Q: Let's start with the two chains. The target is the DNA replication initiation control protein YabA from Lactobacillaceae, possibly just one domain of it: MNNKELYNGLKNMESQTKLMVARFSDLREAMNEVLEKNSELEIENQHLRELLESQTKEAHGQKAPAQKAHKRNDSRKTLEKLFDSGFHVCNQFYGKPRENGEVCMFCDEIINRKLES
The binder is a 75-residue minibinder, and its starting sequence is: SEEEDEEIEELFEELAEAQKKAAKLFKELDAAAMSPSPSETDKIRRLKSISKNAERVLEHILKILKRLKKILENS

The two are predicted to dock like this:
Amino acid sequence: MNNKELYNGLKNMESQTKLMVARFSDLREAMNEVLEKNSELEIENQHLRELLESQTKEAHGQKAPAQKAHKRNDSRKTLEKLFDSGFHVCNQFYGKPRENGEVCMFCDEIINRKLES
Amino acid sequence: SEEEDEEIEELFEELAEAQKKAAKLFKELDAAAMSPSPSETDKIRRLKSISKNAERVLEHILKILKRLKKILENS
């Protein structure tokens, strides 16, 4: 193999390696989007659950001025109680029993997520 | 030159080591993707971490290839 053939081989390897780097960058972006979408869906589900809780209370006796400034903290406390009682709090399995004290990472993400604004 | 030949040999050895490390990371990525996980978020985080490490190794490979090309271009 002469130097020209060797140089062309290295050039081809460089081109293929650049393509792989771009593929990994695209993959990282796709994974970030999935994580962000899951976080957004959790927030929306939390809001919907709070609305359903409000409607249930109104249907049962017109109780409760809506303490909306405190609902986010109360909702997290409610999720923590449900989780501690052995149930899922994640979007996919909400309210279903966790099997044998299994750790669900979706639930763990919700319980331990910190909101920075 | 003799100095360039020695640098070329060292760079090919470094390239081979980096390629072996990348292959190991690709195997780890495949294994993590195939593993059952109780948490999809944790699985994605792990895949992302391995992918970042693989990308770093591939960028190192690119630096080695660029240096090798430059030496041969000047020959």
């Amino acid at each position: 193999m002469n130097n020209k053939e060797l140089y062309n081989g290295l050039k081809n390897m460089e081109s293929q390696t650049k393509l792989m780097v771009a593929r990994f960058s695209d993959l990282r972006e796709a994974m970030n989007e999935v994580l962000e979408k899951n976080s957004e869906l959790e927030i929306e589900n939390q809001h919907l659950r709070e609305l359903l809780e409000s409607q249930t209370k109104e249907a049962h006796g017109q109780k409760a001025p809506a303490q909306k400034a405190h609902k986010r903290n109360d909702s997290r406390k409610t999720l923590e109680k449900l989780f501690d009682s052995g149930f899922h709090v994640c979007n996919q399995f909400y309210g279903k029993p966790r099997e044998n004290g299994e750790v669900c990472m979706f639930c763990d993400e919700i319980i331990n997520r910190k909101l920075e604004s | 030159s003799e100095e360039e030949d020695e640098e070329i040999e060292e760079l090919f050895e470094e390239l081979a080591e980096a390629q072996k490390k990348a292959a190991k990371l690709f195997k780890e990525l495949d294994a993590a993707a195939m593993s059952p996980s109780p948490s999809e978020t944790d699985k994605i985080r792990r895949l992302k971490s391995i992918s970042k490490n693989a990308e770093r190794v591939l960028e190192h490979i690119l630096k080695i290839l660029k240096r090798l090309k430059k030496i041969l271009e000047n020959s």
Where do they meet?

A: On the target's helices, along a stretch from N3 to E42. The binder lays two helices there. On helix 1, F12 meets target L10, while F26 and L29 meet target F24. Helix 2 does most of the work: T41 and I44 sit by target L35, K48 by M31 and N32, E55 by F24 and R28, L58 and L62 around T17, K69 by E14, and L72 by L6 and Y7. Both the structures and the verdicts on binding here are computed; nobody has measured them.

Q: Take L15P/L29I/E73D, with the first two swaps on helix 1 and the third near the end of helix 2. Would it likely compromise the binder's hold on the target?

A: Yes, it is predicted to compromise it badly, so the starting design stays the best so far. Before the swaps, L15 only grazes target M13, L29 rests on F24, and E73 brushes Y7. Afterwards the prediction no longer places the binder reliably, so there are no new contacts to read. Proline tends to break helices, which makes L15P a likely culprit, though the three swaps aren't separated.

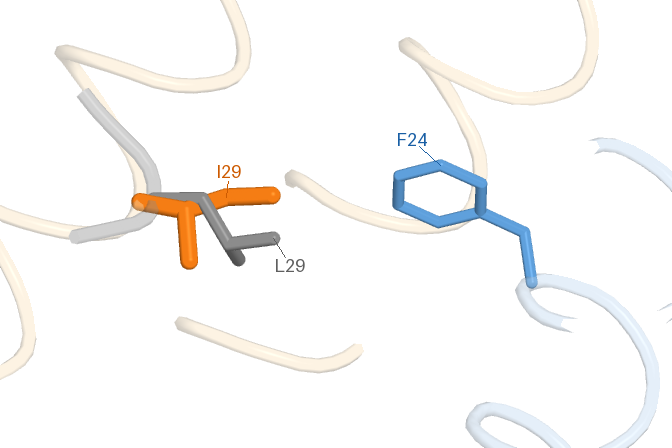
L29I beside target F24, with the variant laid onto the earlier design's pose; the old side chain is gray, the new one orange and the target's residues blue. Dashes in these pictures mark polar contacts in a single prediction; the text follows the consensus of the predictions, so the two can differ.

Q: Now T41N/K52S/E59V, all on helix 2. Is it expected to be affinity-enhancing or affinity-reducing?

A: Expected to be enhancing, by a plain margin, so all three swaps carry forward. T41 already rests on target L35; N41 keeps that and adds a hydrogen bond to N38. K52 has no steady partner, and S52 just reaches R28. E59 and V59 both sit on V21, where an uncharged side chain plausibly suits a greasy neighbor better. The gain belongs to the trio, not to any one swap.

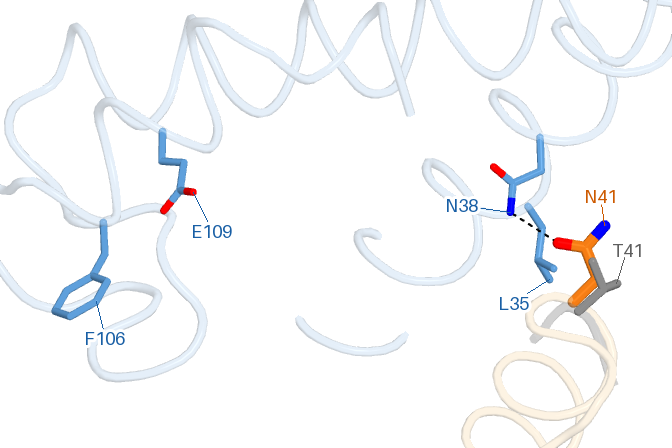
T41N, drawn with target residues L35 and N38 nearby.

Q: On that new best, F12R/A54S/L62Q puts one swap on helix 1 and two on helix 2. Would switching to it improve our hit against the target?

A: No, a large predicted setback. F12 sits on target L6 and L10, and R12 finds no steady contact. L62 packs against E14, T17 and K18, while Q62 only skims T17, K18 and V21. S54 stays on F24, as A54 did. Trading two greasy side chains for a charged and a polar one probably costs packing, but the design can't say which loss matters more.

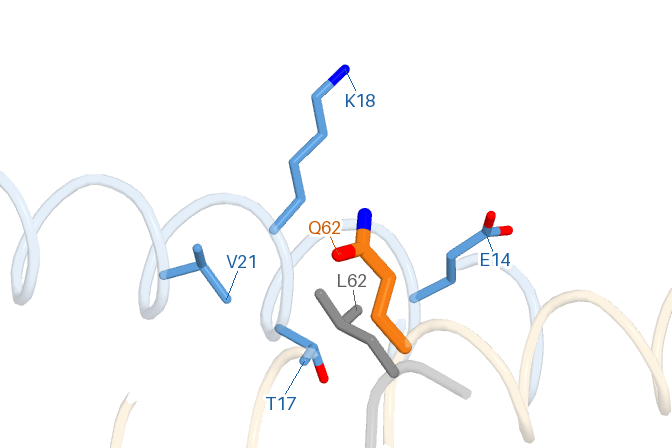
L62Q, drawn with target residues E14, T17, K18 and V21.

Q: What about F26M/K48I/L58Y, again on the best design so far? Does it enhance binding of the binder to the target?

A: No, predicted binding is essentially unaltered, and the best design stays put. M26 keeps F26's contact with target F24 but loses M20. I48 gives up K48's hydrogen bond to N32 yet spreads over R28, M31, N32 and L35. Y58 holds T17, M20 and F24 but not V21, which L58 also touched. Small gains and losses may simply cancel.

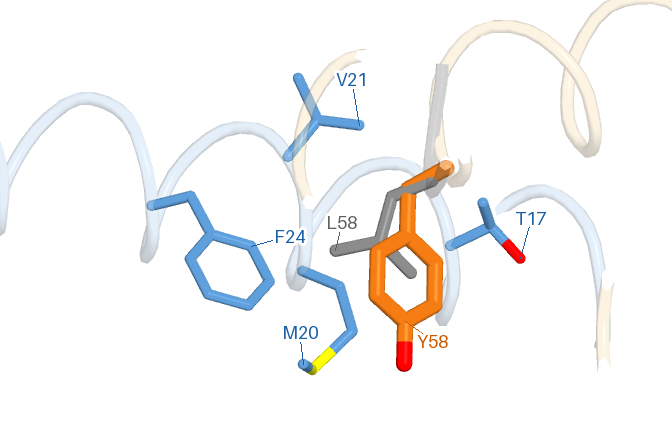
L58Y, drawn with target residues T17, M20, V21 and F24.

Q: F12I/L72Y/E73V touches both ends of the interface's L6 to L10 stretch. Is it an upgrade?

A: No, a predicted downgrade, and a plain one. I12 loses the hold F12 has on target L6 and L10. Y72 stays on L6 but trades Y7 for L10, and V73 now rests on Y7, which E73 only brushed. Isoleucine lacks phenylalanine's broad aromatic face, so the lost F12 contact may explain the drop, but L72Y and E73V came with it.

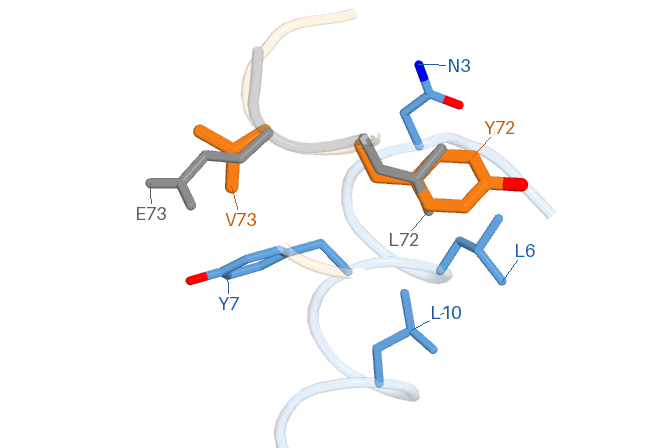
L72Y and E73V, drawn with target residues N3, L6, Y7 and L10, the old binder laid onto the new pose.

Q: Next, L65A/K66A/E73V, three swaps toward the end of helix 2. Would it likely compromise the hold?

A: Unlikely; the hold is predicted to stay about the same, so nothing carries forward. L65 packs on target M13 and E14, and the smaller A65 just grazes M13. Position 66 stays marginal to E14 either way. V73 settles on Y7, and the binder's L15 picks up M13, which may offset what L65 gives up.

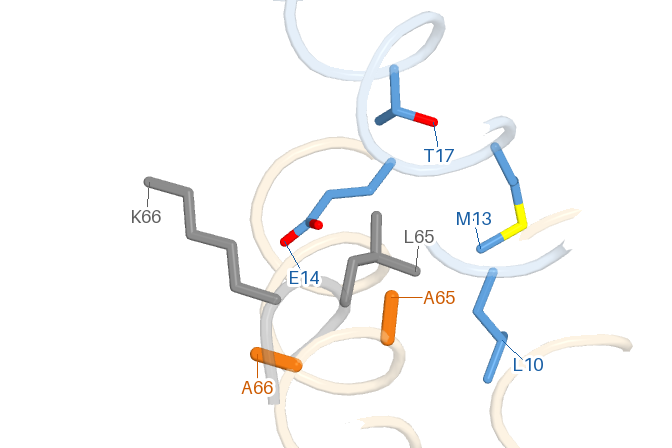
L65A and K66A, drawn with target residues L10, M13, E14 and T17.

Q: F26W/I61L/K69M brings one helix 1 swap and two on helix 2. Affinity-enhancing or affinity-reducing?

A: Expected to be reducing, plainly so. W26 keeps F26's contacts with target M20 and F24. L61 meets T17 more loosely than I61 does. K69 has a salt bridge with E14; M69 drops it but still lies on Y7, L10 and E14 and adds K11. These modest shifts don't settle which swap is to blame.

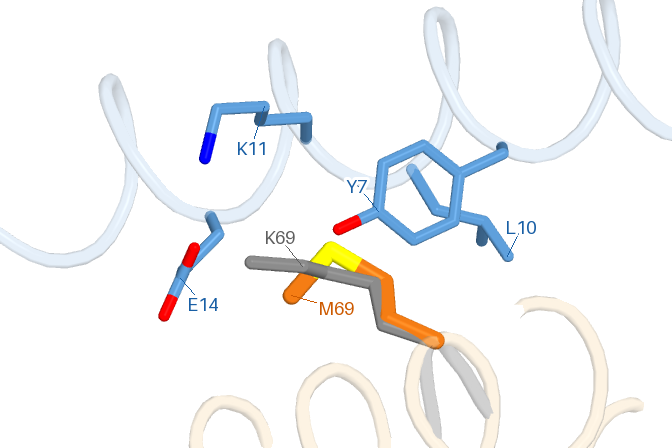
K69M, drawn with target residues Y7, L10, K11 and E14, the old binder laid onto the new pose.

Q: K48I/S51V/E55I changes three helix 2 positions facing target F24 to N32. Would switching to it improve our hit?

A: Yes, a plain predicted improvement, and all three swaps join the best design. I48 loses K48's hydrogen bond to N32 but covers R28, M31 and N32. V51 keeps F24 and adds M31. I55 gives up E55's salt bridge with R28, holding F24 and S25 instead, while S52 now hydrogen-bonds to R28. More greasy surface against F24 and M31 is the likely reason, shared among the three.

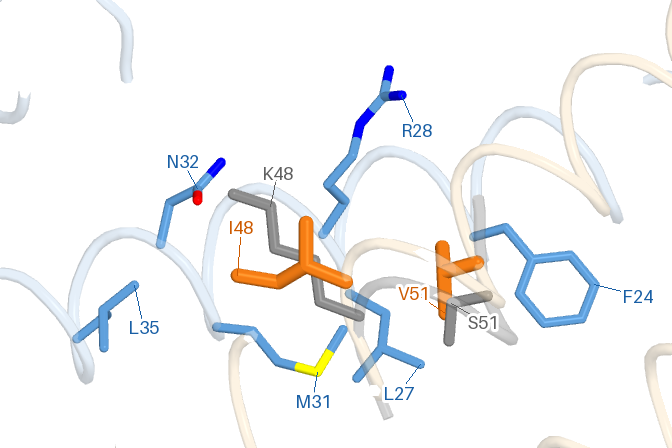
K48I and S51V, drawn with target residues F24, R28, M31 and N32.

Q: On the updated best, consider S52T/I55L/L68A, all on helix 2. Does it enhance binding?

A: No, binding is predicted to be about unaltered. T52 keeps the hydrogen bond to target R28. L55 stays on F24 and swaps S25 for V21 and R28. A68 only grazes L10, where L68 packs. Threonine and leucine are close relatives of what they replace, which fits the small effect.

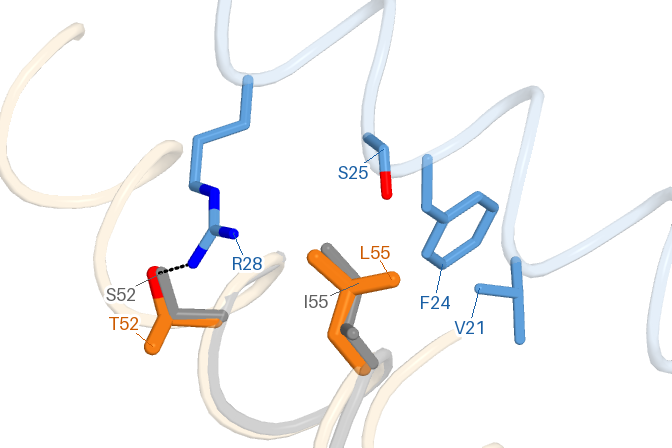
I55L and S52T, drawn with target residues V21, F24, S25 and R28, the old binder laid onto the new pose.

Q: L15F/R45E/L58V has one swap on helix 1 and two on helix 2. Is it an upgrade?

A: No, a steep predicted downgrade. F15 packs on target M13, which L15 merely grazes, and E45 stays on L35 as R45 did. V58, though, keeps only M20 and V21, losing L58's contacts with T17 and F24. Valine's shorter side chain probably reaches less of the target, but the other two swaps can't be cleared.

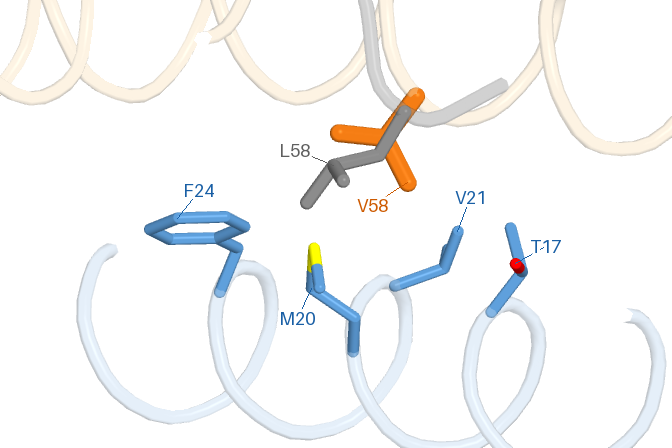
L58V, drawn with target residues T17, M20, V21 and F24.

Q: How about L29Y/I55N/K69I? Would it likely compromise the hold?

A: Yes, it is predicted to, by a plain margin. Y29 loses L29's light touch on target F24. N55 stays on F24, adds V21 and hydrogen-bonds to S25. I69 loses K69's salt bridge with E14 but gains K11. Meanwhile S52 drops its hydrogen bond to R28. Polar asparagine may suit the greasy spot by F24 less well than isoleucine, though that is only one candidate.

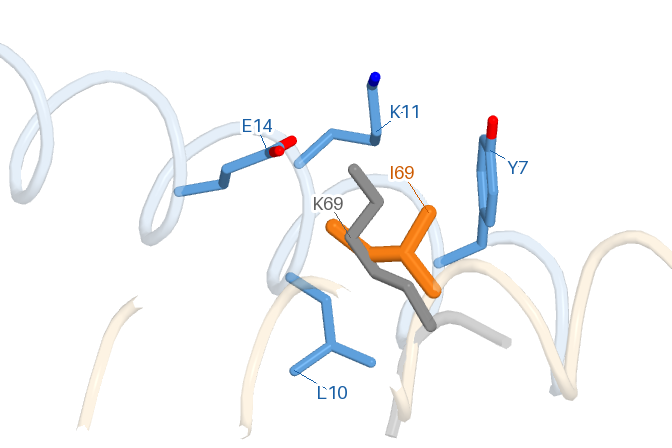
K69I, drawn with target residues Y7, L10, K11 and E14.

Q: I55M/V59W/L62Q stays within helix 2. Enhancing or reducing?

A: Expected to be reducing, plainly. M55 keeps target F24 and S25 and adds R28. W59 only brushes V21, where V59 packs, and Q62 holds T17 and K18 but loses E14. Tryptophan may be too bulky for valine's place, and glutamine is more polar than leucine; the design doesn't separate them.

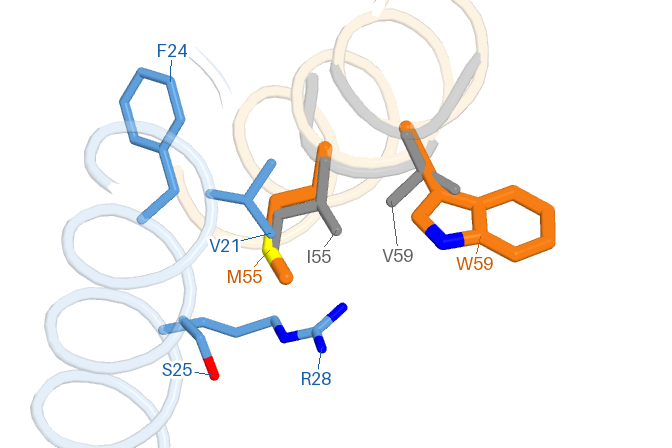
I55M and V59W, drawn with target residues V21, F24, S25 and R28.

Q: Then F26M/I55L/L62F. Would switching to it improve our hit?

A: No, a plain predicted setback. M26 still rests on target F24, and L55 covers V21 and R28 as well as F24 and S25. F62 keeps E14 and K18 but loses T17, and neighboring L58 lets go of T17 and V21. The larger phenylalanine may crowd that area, though the blame stays shared.

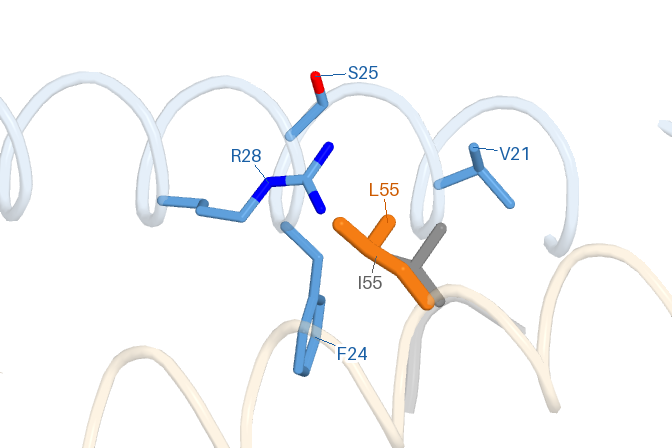
I55L, drawn with target residues V21, F24, S25 and R28.

Q: K69M/K70E/S75N works at the tail end of the binder. Does it enhance binding?

A: No, predicted binding is about unaltered. M69 trades K69's salt bridge with target E14 for an added contact with K11, still lying on Y7, L10 and E14. Position 70 has no steady partner before or after, and N75 loses S75's faint touch on N3. Methionine's greasy contacts may make up for the lost charge pairing.

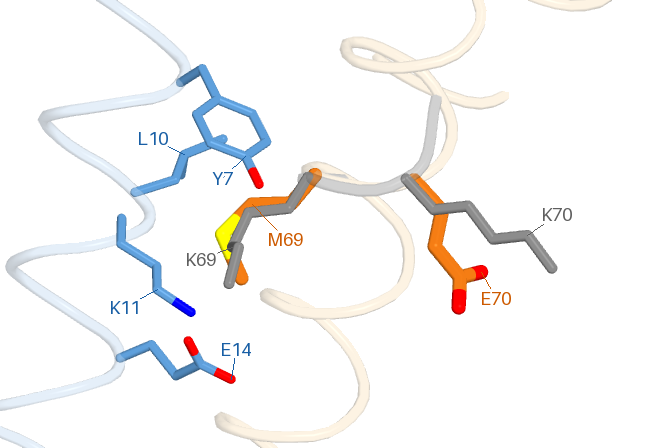
K69M and K70E, drawn with target residues Y7, L10, K11 and E14.

Q: E2P/N41D/V59D adds two acids on helix 2 and a proline near the start of helix 1. Is it an upgrade?

A: No, more of a sidegrade, by prediction. Position 2 touches nothing steadily either way. D41 keeps N41's contact with target L35 and its hydrogen bond to N38, but sits near the like-charged E42. D59 only grazes V21, where V59 packs. The contacts hint at a loss that the verdict doesn't show.

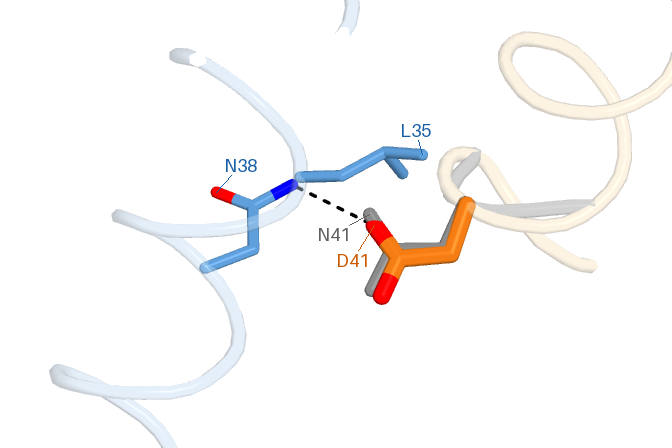
N41D, drawn with target residues L35 and N38, the old binder laid onto the new pose.

Q: F26Y/L68W/E73Q spans both helices. Would it likely compromise the hold?

A: Unlikely; the hold is predicted to stay about the same. Y26 remains on target F24 and W68 on L10, while Q73 packs on Y7, which E73 only brushes. Tyrosine keeps phenylalanine's aromatic ring, which fits the even result.

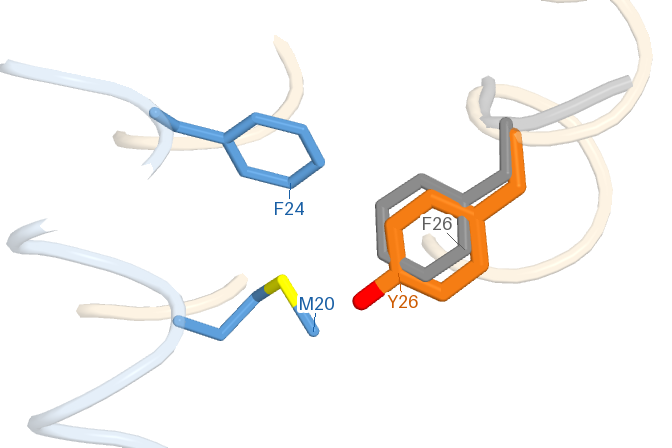
F26Y, drawn with target residues M20 and F24.

Q: L29F/L58I/K69E, then. Enhancing or reducing?

A: Expected to be reducing, plainly. F29 shifts from grazing target F24 to grazing L27. I58 keeps M20, V21 and F24 but loses L58's contact with T17. E69 replaces a salt bridge with E14 by a like charge beside it, and that repulsion is a plausible cost, though not an isolated one.

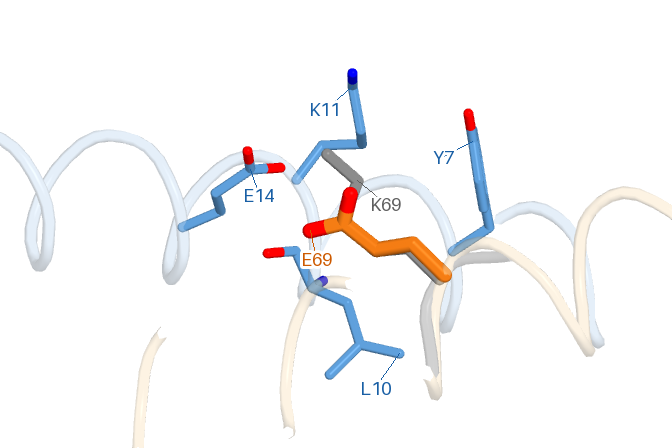
K69E, drawn with target residues Y7, L10, K11 and E14, the old binder laid onto the new pose.

Q: And K66S/L68Q/K69L, near the end of helix 2. Would switching to it improve our hit?

A: No, it's a lateral change, by prediction. S66 grazes target E14 just as K66 does, and Q68 stays on L10. L69 loses the salt bridge with E14 but keeps Y7, L10 and E14 and adds K11. Greasy contact may again stand in for the charge pairing.

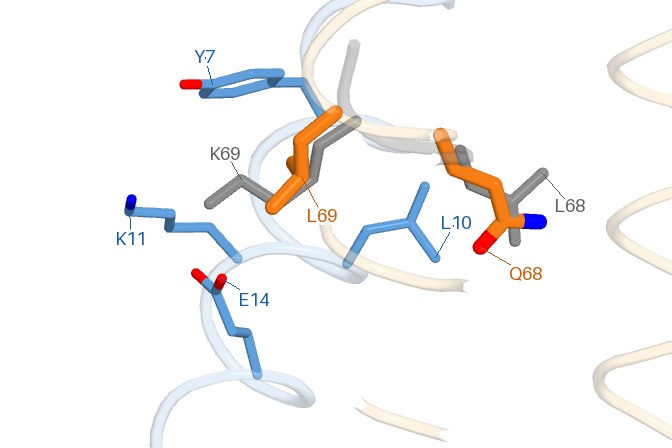
K69L and L68Q, drawn with target residues Y7, L10, K11 and E14.

Q: So which design ends up on top?

A: The one carrying T41N/K52S/E59V and K48I/S51V/E55I, predicted to be far better than the start. Its sequence is: SEEEDEEIEELFEELAEAQKKAAKLFKELDAAAMSPSPSENDKIRRLISIVSNAIRVLVHILKILKRLKKILENS

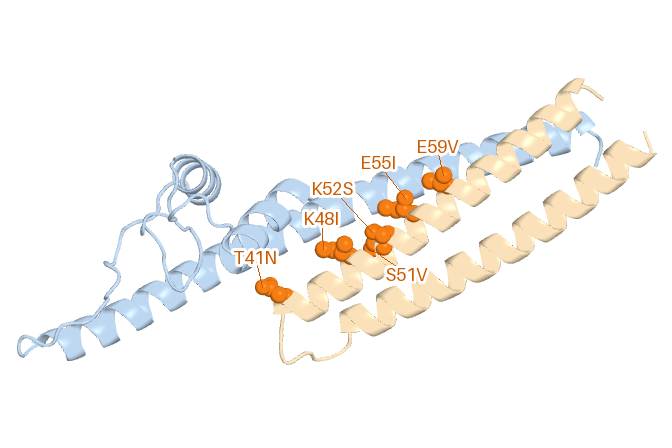
The whole complex, target pale blue and binder pale orange, with the side chains that differ from the start as orange spheres.

Q: What does this target want from a binder?

A: The predictions favor a mostly greasy helix 2 running along the target's helices. Around target F24 and M31, they favor I48, V51 and I55 as a set; leucine at 55 comes out even in one design and worse in another. At 58, leucine is the safe choice: tyrosine holds level, while valine and isoleucine appear only in losing designs. L62 looks worth keeping too, since glutamine and phenylalanine there always come with a loss, never tested alone.

On helix 1, F12 is best left as a large aromatic, though its contact with L10 also slips in designs that hold level. At 26, tyrosine is tolerated, methionine gives mixed results, and tryptophan appears only in a loss.

Polar groups help at the edges: N41 by N38, and S52 or threonine by R28. Facing E14, position 69 takes lysine, and methionine or leucine can hold level, but glutamate is a poor bet. Position 68 is forgiving.

What to avoid is proline within helix 1 at position 15, and charged or polar replacements for F12 and L62. Since every design changes three positions at once, these remain leanings, not proofs.